Target, the sulfurtransferase complex subunit TusB from Methylococcales: MLHIVSKVPLTTRLFDRLGTNENDSVIITGDAVITVMREGEWANYWAVVVTQMTVNVLSVDLAIRGLVESDLVSGLKLVDYSGFVDLTVVHPVMHSWH

Starting nanobody, numbered sequentially along the chain: QVQLQESGGGLVQAGGSLRLSCVASGRIDDDYIGVWFRQAPGKERKFVAAIVETATLFAESVKGRFTISRDNAKNTVHLQMNSLKPEDTAVYYCHSYDQRTQGKYWGKGTQVTVSS

In silico complex, binder last:
């Protein structure tokens, strides 16, 4: 399954519902990319998700917000739109979290 | 190569306490992320608790009852489980993530059974 996380605010319920399936992937887009900043409220929650599954972040959404990889939680995979499309092909079942 | 070994599981009455330990053998970075998961029969594995550097995180169902700590000198993560309930019955798995190597390690699990 591909988990699509694009909106803020997050809740702890999101992280409970992502589960622990190593074959799932997360893609973080839009305003939600601010939640992966290493000094932010949600940094430790994302650090735990990274231990379980691949966590992808859309690079264009980081760039327009002035964020670079050194600002982020460790272990994230930065992807462009081509990488996002590839994720939707690999994971035919997708879920958007609001 | 890192191997994880859980201990401290068993049978306990509701309201009781258990202390789980997870010892890492092999070379692992001092700032590894230690995580506990549990799996009840016929259910998906669920997050219980984590220690990230000095910060601790807990599932809502265990908050206030469980604590987590790390002894870096012994490469051990502890889960202290107090005020145990029958719904805490599960196989408890320790998991470690080495942020430096991105290595992911799992223990084989330890059974915790809470009788009413």
């Amino acid at each position: 399954m591909l988990h699509i996380v694009s909106k803020v605010p997050l809740t702890t319920r999101l992280f409970d519902r992502l589960g622990t399936n190593e074959n799932d992937s997360v893609i973080i887009t839009g305003d939600a990319v601010i939640t992966v900043m290493r000094e932010g409220e949600w940094a430790n929650y994302w650090a735990v998700v990274v231990t379980q599954m691949t966590v992808n972040v859309l690079s264009v959404d980081l760039a327009i917000r002035g964020l670079v990889e050194s600002d982020l939680v460790s272990g994230l995979k930065l992807v462009d739109y081509s990488g996002f499309v590839d994720l939707t092909v690999v994971h035919p079942v997708m879920h958007s979290w609001h | 190569q890192v191997q994880l070994q859980e201990s401290g599981g068993g049978l306990v009455q509701a309201g009781g306490s258990l202390r789980l330990s997870c010892v890492a053998s092999g070379r692992i970075d001092d700032d590894y992320i230690g995580v506990w998961f549990r799996q009840a029969p016929g259910k998906e594995r669920k997050f219980v608790a984590a220690i990230v550097e000095t910060a601790t995180l807990f599932a809502e169902s265990v908050k206030g009852r469980f604590t987590i700590s790390r002894d870096n000198a012994k490469n051990t993560v502890h889960l202290q489980m107090n005020s145990l309930k029958p719904e805490d019955t599960a196989v408890y798995y320790c998991h470690s993530y080495d942020q430096r190597t991105q290595g992911k390690y799992w223990g084989k699990g330890t059974q915790v059974t809470v009788s009413s």

Every structure and every effect on binding described here is predicted by computation rather than measured.

## Variant 1

What happens when the nanobody takes I33Y in CDR1 and H95F in CDR3?

Result: Predicted affinity is essentially unchanged, so the starting design remains the running best. Y33 packs against target A47 and T51, as isoleucine does. F95 rests on T51 but cannot make histidine's hydrogen bonds to Q52 and the T51 backbone. Nanobody W106 loses its contacts, while K104 gains a hydrogen bond to that backbone, perhaps compensating.

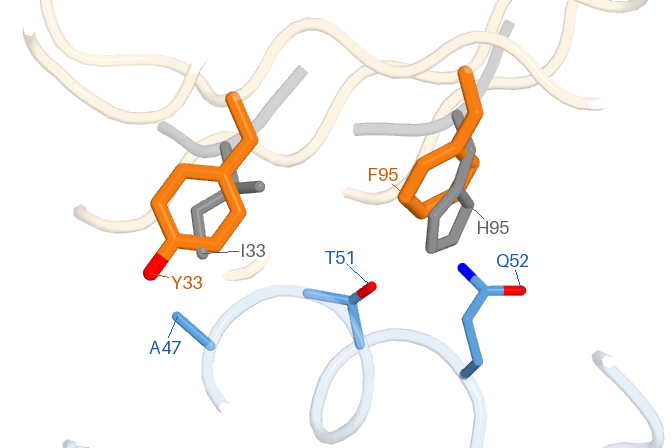
I33Y and H95F near target A47, T51 and Q52, with old side chains gray, new ones orange and target residues blue. Dashes in these pictures mark polar contacts in a single prediction; the discussion ignores those that don't recur across predictions.

## Variant 2

How do G34F in CDR1 and Q99R in CDR3 affect binding?

Result: The pair is expected to enhance affinity greatly and becomes the running best. The contacts do not explain why. Position 34 never steadily touches the target, and R99 only grazes target A47, V73 and S74, where glutamine grazes S74. Replacing a flexible glycine might stabilize the nanobody's binding face.

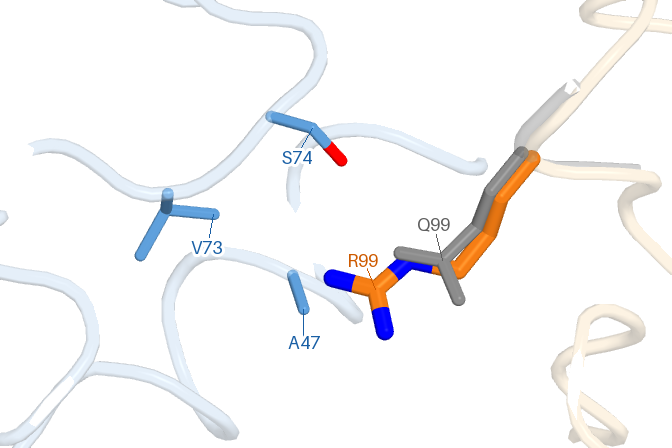
Q99R near target A47, V73 and S74.

## Variant 3

What follows from I33Y, V52H in CDR2, and R99T?

Result: A large predicted loss follows, with no reliable binding pose. In the running best, I33 lies against target A47 and T51, V52 against N44, and R99 at the periphery. Since variant 1 tolerates Y33, suspicion leans toward the larger, polar H52, though nothing isolates it.

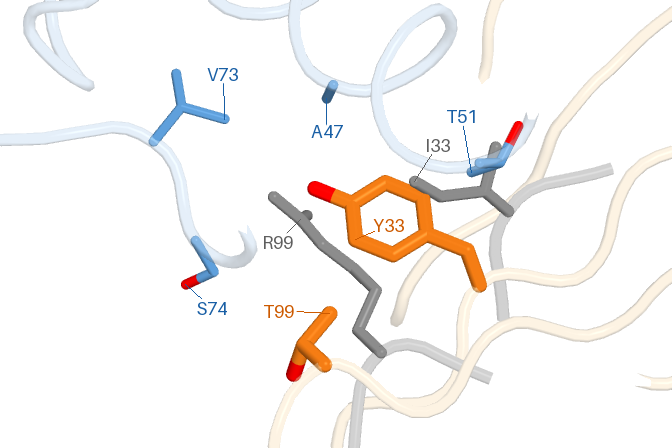
I33Y and R99T near target A47, T51, V73 and S74.

## Variant 4

How does the running best respond to L57H in CDR2, with R99N and K104R in CDR3?

Result: These substitutions are expected to reduce affinity sharply, and the model cannot place the nanobody with confidence. R99 and K104 only brush the target, whereas L57 packs against target N44 and Y45. Histidine may be a poor substitute for that nonpolar contact.

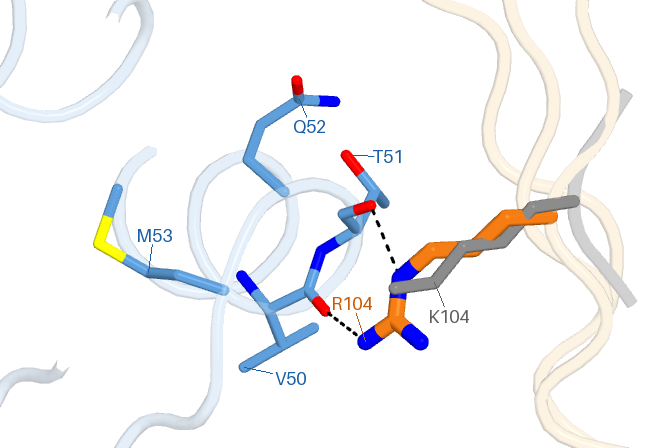
K104R near target V50, T51, Q52 and M53.

## Variant 5

What is the effect of V35L in CDR1 together with K104R?

Result: The predicted loss is large, and no dependable pose emerges. Both substitutions preserve chemistry but add size. Nanobody V35 sits against target V48, where leucine may not fit; arginine could also disturb lysine's light contact with V50, T51 and Q52.

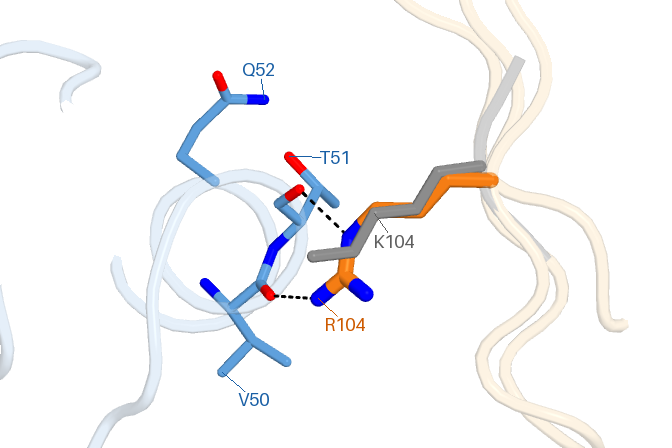
K104R near target V50, T51 and Q52.

## Variant 6

What do A50M and L57K in CDR2 do alongside H95Y?

Result: They bring a large predicted loss. The nanobody moves away from the target helix that A50, L57 and H95 contact. M50 now meets target Y81 and S82, K57 forms a salt bridge with D80, and Y95 hydrogen-bonds to T88. Plausible contacts on another surface need not make a better design.

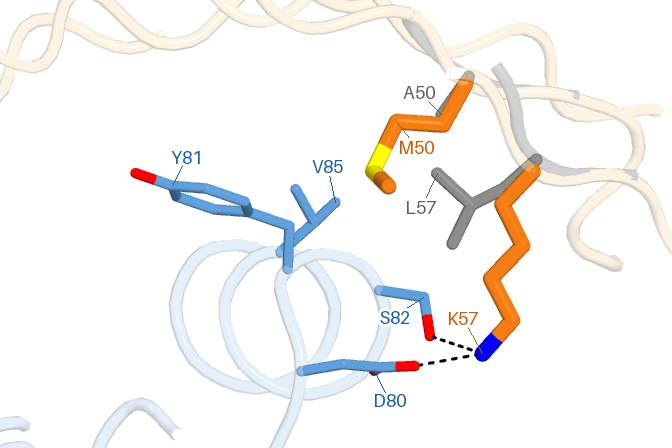
L57K and A50M with target D80, Y81, S82 and V85.

## Variant 7

How do I33E and V35H, both in CDR1, fare?

Result: Expected affinity falls steeply, and the pose becomes uncertain. The original aliphatic side chains cover target A47, T51 and V48. Burying a charge and a polar ring there probably costs more in lost hydration than it returns.

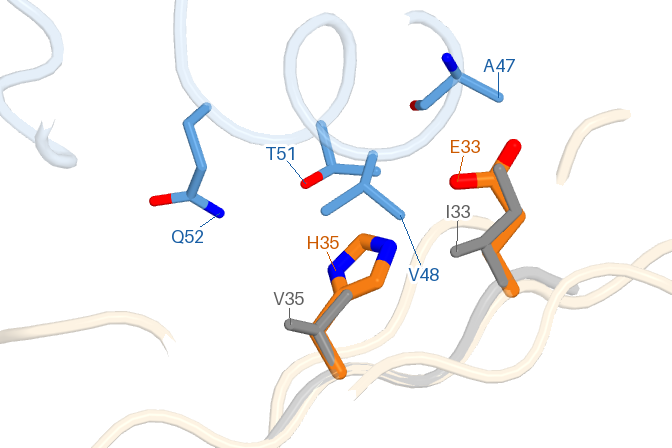
I33E and V35H near target A47, V48, T51 and Q52.

## Variant 8

What comes of placing amides at two sites, with L57Q and K104N?

Result: The pair is expected to reduce affinity greatly, leaving no convincing pose. Glutamine offers less nonpolar surface than leucine to target N44 and Y45. Asparagine shortens and neutralizes the side chain beside target V50 to Q52. Either could matter.

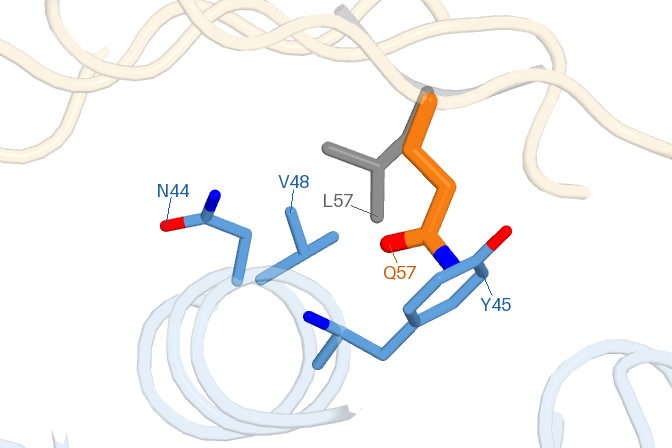
L57Q near target N44, Y45 and V48.

## Variant 9

What happens with A55T in CDR2, H95T and K104N?

Result: This is a large predicted loss, without a settled pose. A55 and K104 touch the target only lightly. Threonine is probably too short to reproduce H95's hydrogen bonds to target T51 and Q52, although variant 1 shows that these bonds are not always essential.

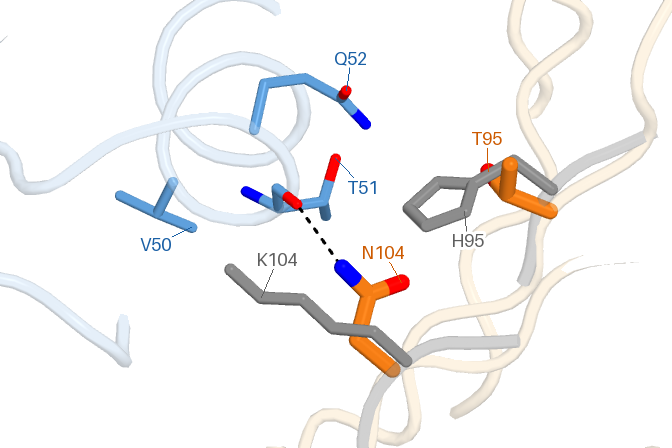
K104N and H95T near target V50, T51 and Q52.

## Variant 10

How does binding respond to V35E, A55D and K104Q?

Result: Predicted affinity drops heavily, and no pose is trustworthy. The variant puts acids where V35 meets target V48 and A55 skims N44, and it removes K104's positive charge. A carboxylate against V48's hydrocarbon side chain is a plausible liability.

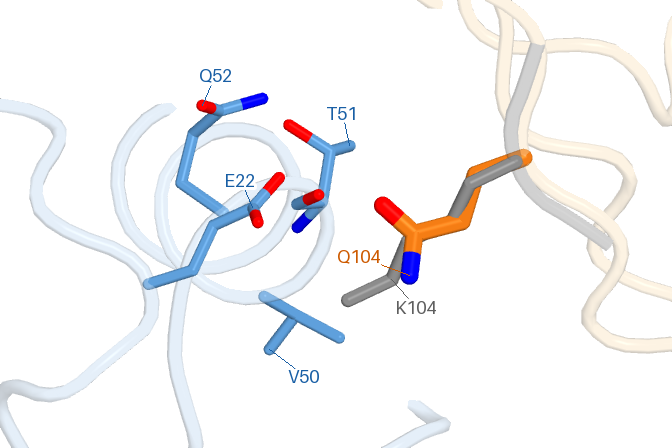
K104Q near target E22, V50, T51 and Q52.

## Variant 11

What if L57F is paired with Y97L in CDR3?

Result: The exchange is expected to reduce affinity substantially, with no reliable complex. L57 loses its branched shape against target N44 and Y45, and Y97 loses the ring that lies on V50 and T51. Both replacements are hydrophobic, so shape may matter as well as polarity.

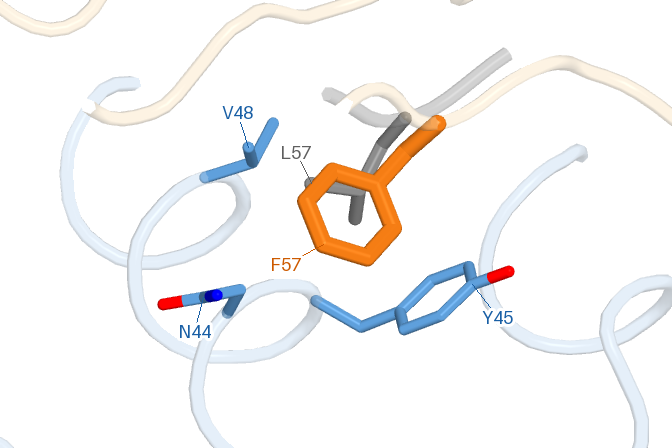
L57F near target N44, Y45 and V48.

## Variant 12

What do A50P and L57Y do to the CDR2 contacts?

Result: The outcome is a large predicted loss and an unresolved pose. Proline could distort the backbone where A50 meets target V48, while tyrosine may crowd leucine's place beside N44 and Y45.

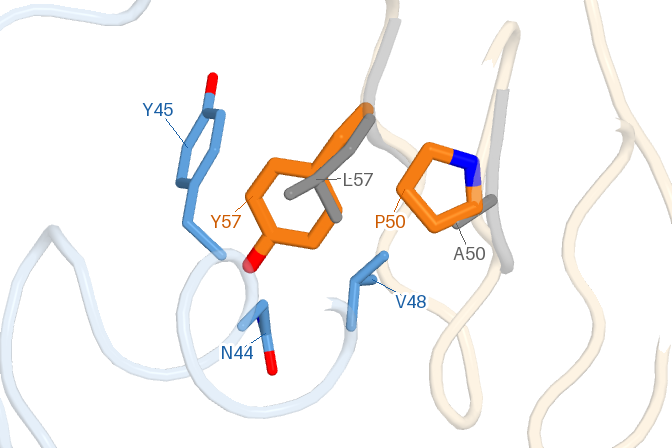
L57Y and A50P near target N44, Y45 and V48.

## Variant 13

What is the effect of D31S in CDR1, with R99Q and G103E in CDR3?

Result: Expected affinity holds about level, and variant 2 remains the running best. Positions 31 and 103 make no lasting target contact in either form, and Q99 merely grazes target S74. A few contacts elsewhere disappear, including nanobody A50 with target V48. That R99 can revert suggests G34F supplies variant 2's gain.

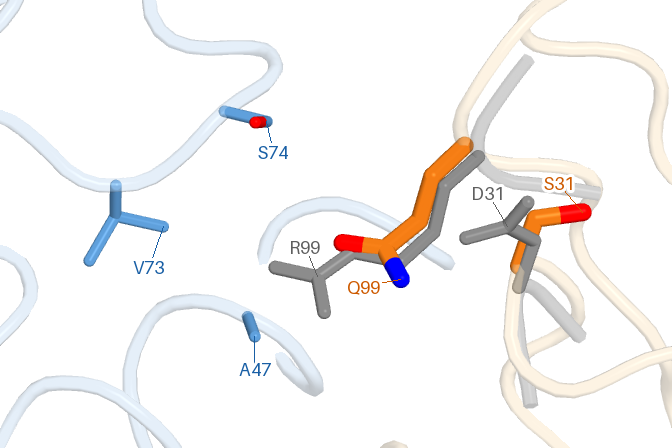
R99Q and D31S, with target A47, V73 and S74.

## Variant 14

How do three smaller side chains, from I33V, Y97S and R99Q, fare?

Result: They give a clear predicted gain and become the running best. V33 and S97 both keep contact with target T51, giving up A47 and V50 respectively, while Q99 stays peripheral. In the nanobody framework, F37 shifts from target T20 to L18 and G19, and E44 picks up T20. Less bulk around T51 may let the nanobody settle differently, but no single substitution can be credited.

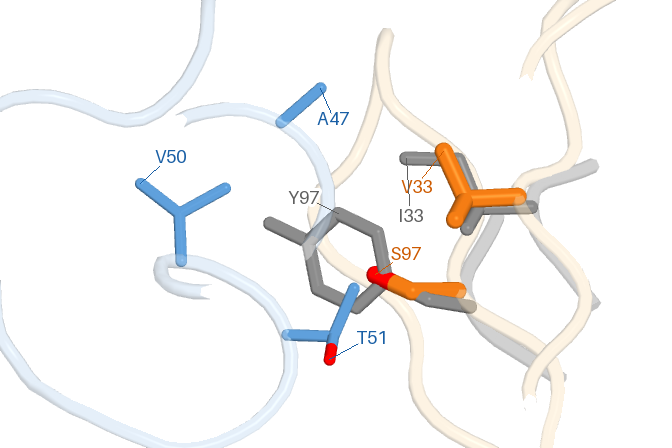
I33V and Y97S near target A47, V50 and T51.

## Variant 15

What do V52H, A55T and H95Y do to this running best?

Result: They are expected to reduce affinity severely, and the model finds no dependable pose. V52 and A55 fit against target N44, with V52 also reaching A47, and H95 hydrogen-bonds to Q52. All three replacements are larger and may overfill these sites.

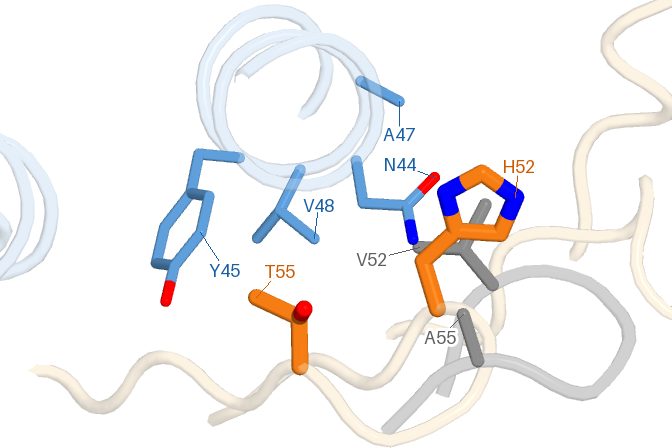
V52H and A55T near target N44, Y45, A47 and V48.

## Variant 16

What happens when CDR2 takes A50R, V52R and L57W?

Result: A large predicted loss results, with the pose undetermined. The original residues together cover target F15, N44, Y45, A47 and V48. Two long, charged side chains and a bulky indole probably cannot fit this compact, largely nonpolar patch.

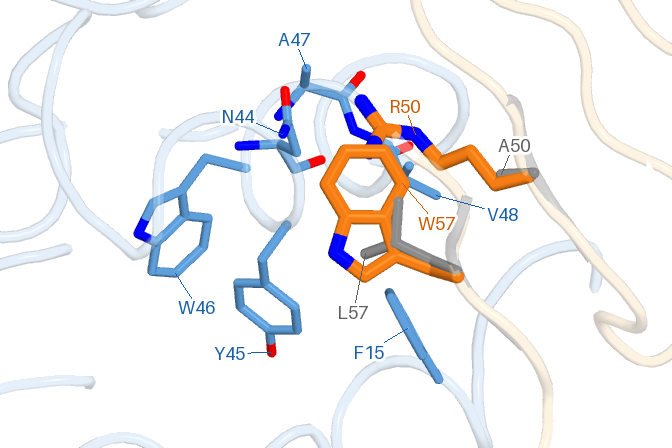
L57W and A50R near target F15, N44, Y45, W46, A47 and V48.

## Variant 17

What follows from restoring two residues with S97Y and Q99R, while adding R100D in CDR3?

Result: Predicted affinity declines sharply. Y97 regains target V50, R99 stays marginal, and nanobody F37 returns from L18 and G19 to T20. This reversal fits the idea that position 97 influences seating. D100 makes no steady contact, but its charge reversal could contribute indirectly.

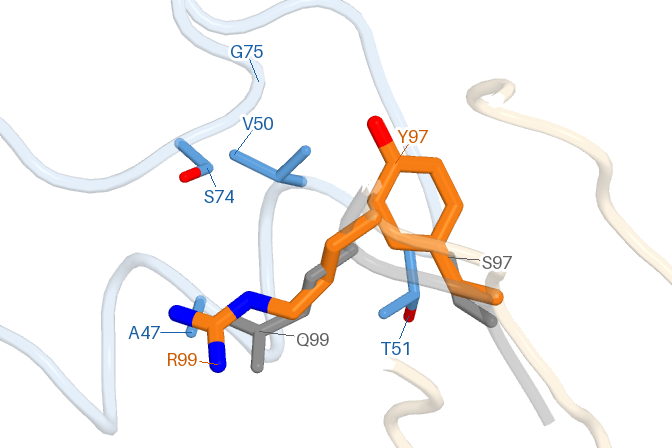
S97Y and Q99R near target A47, V50, T51, S74 and G75.

## Variant 18

What do three serines, from A55S, Q99S and K104S, do?

Result: The set is expected to reduce affinity greatly. The nanobody relocates, with S55 on target P9, S99 grazing R65 and S104 on I64. In the running best, A55 packs against target N44, and K104 lies on T51 and hydrogen-bonds to the V50 backbone, a reach serine probably lacks.

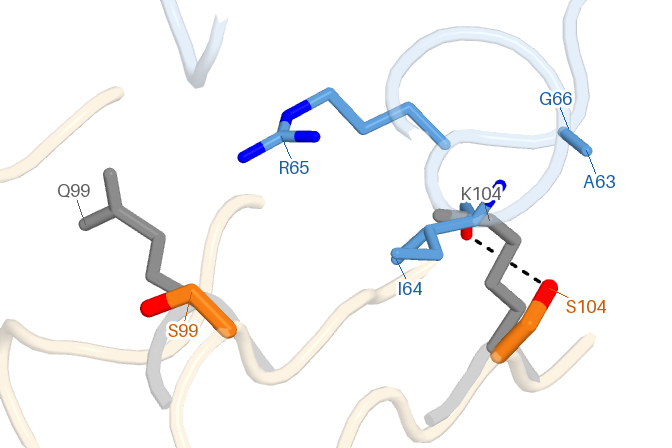
K104S and Q99S with target A63, I64, R65 and G66.

## Variant 19

How do L57E and F58L in CDR2 affect binding?

Result: The predicted loss is large, and no credible pose remains. F58 only brushes target F15, but L57 nestles among F15, N44, Y45 and V48. A charge in that mostly hydrophobic setting is the likelier cause.

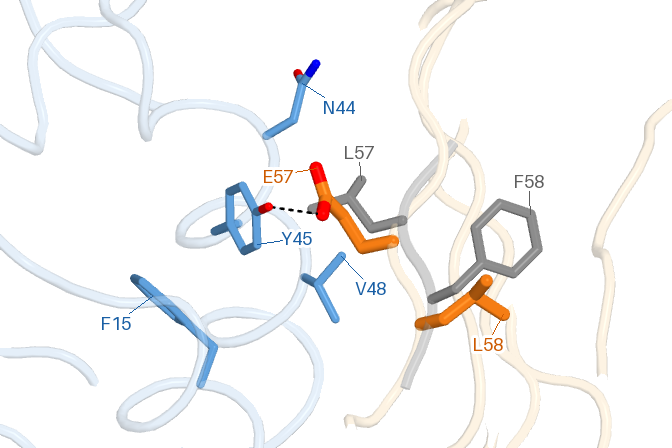
L57E and F58L near target F15, N44, Y45 and V48.

## What the predictions favor

Variant 14 is the best overall. It carries I33V, G34F and Y97S, with position 99 back at glutamine, and is expected to bind far better than the starting design.

Final nanobody: QVQLQESGGGLVQAGGSLRLSCVASGRIDDDYVFVWFRQAPGKERKFVAAIVETATLFAESVKGRFTISRDNAKNTVHLQMNSLKPEDTAVYYCHSSDQRTQGKYWGKGTQVTVSS

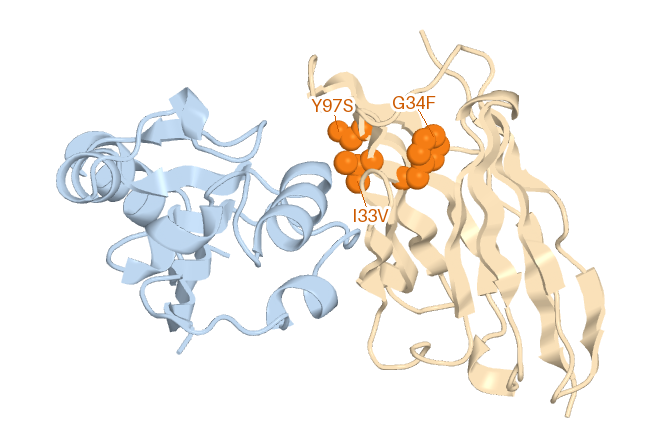
The final complex, with the target pale blue, the nanobody pale orange and side chains that differ from the start as orange spheres.

The predictions favor compact, nonpolar side chains against the target helix from N44 to Q52. Nanobody A50, V52, A55 and L57 cover its N44 to V48 stretch, with L57 also reaching target F15. Around target T51, the preferred combination is small V33 and S97, with H95 hydrogen-bonding to Q52 and K104 to the V50 backbone. Nanobody F37 and E44 to F47 engage the target's F15 to T20 segment. F34 is worth keeping, although its apparent benefit is indirect.

The predictions disfavor charge at nanobody positions 33 and 35, and added bulk or polarity at 35, 50, 52 and 55. Every variant replacing L57 or K104 shows a large predicted loss, though always with other substitutions present. Positions 31, 99 and 103 appear more tolerant.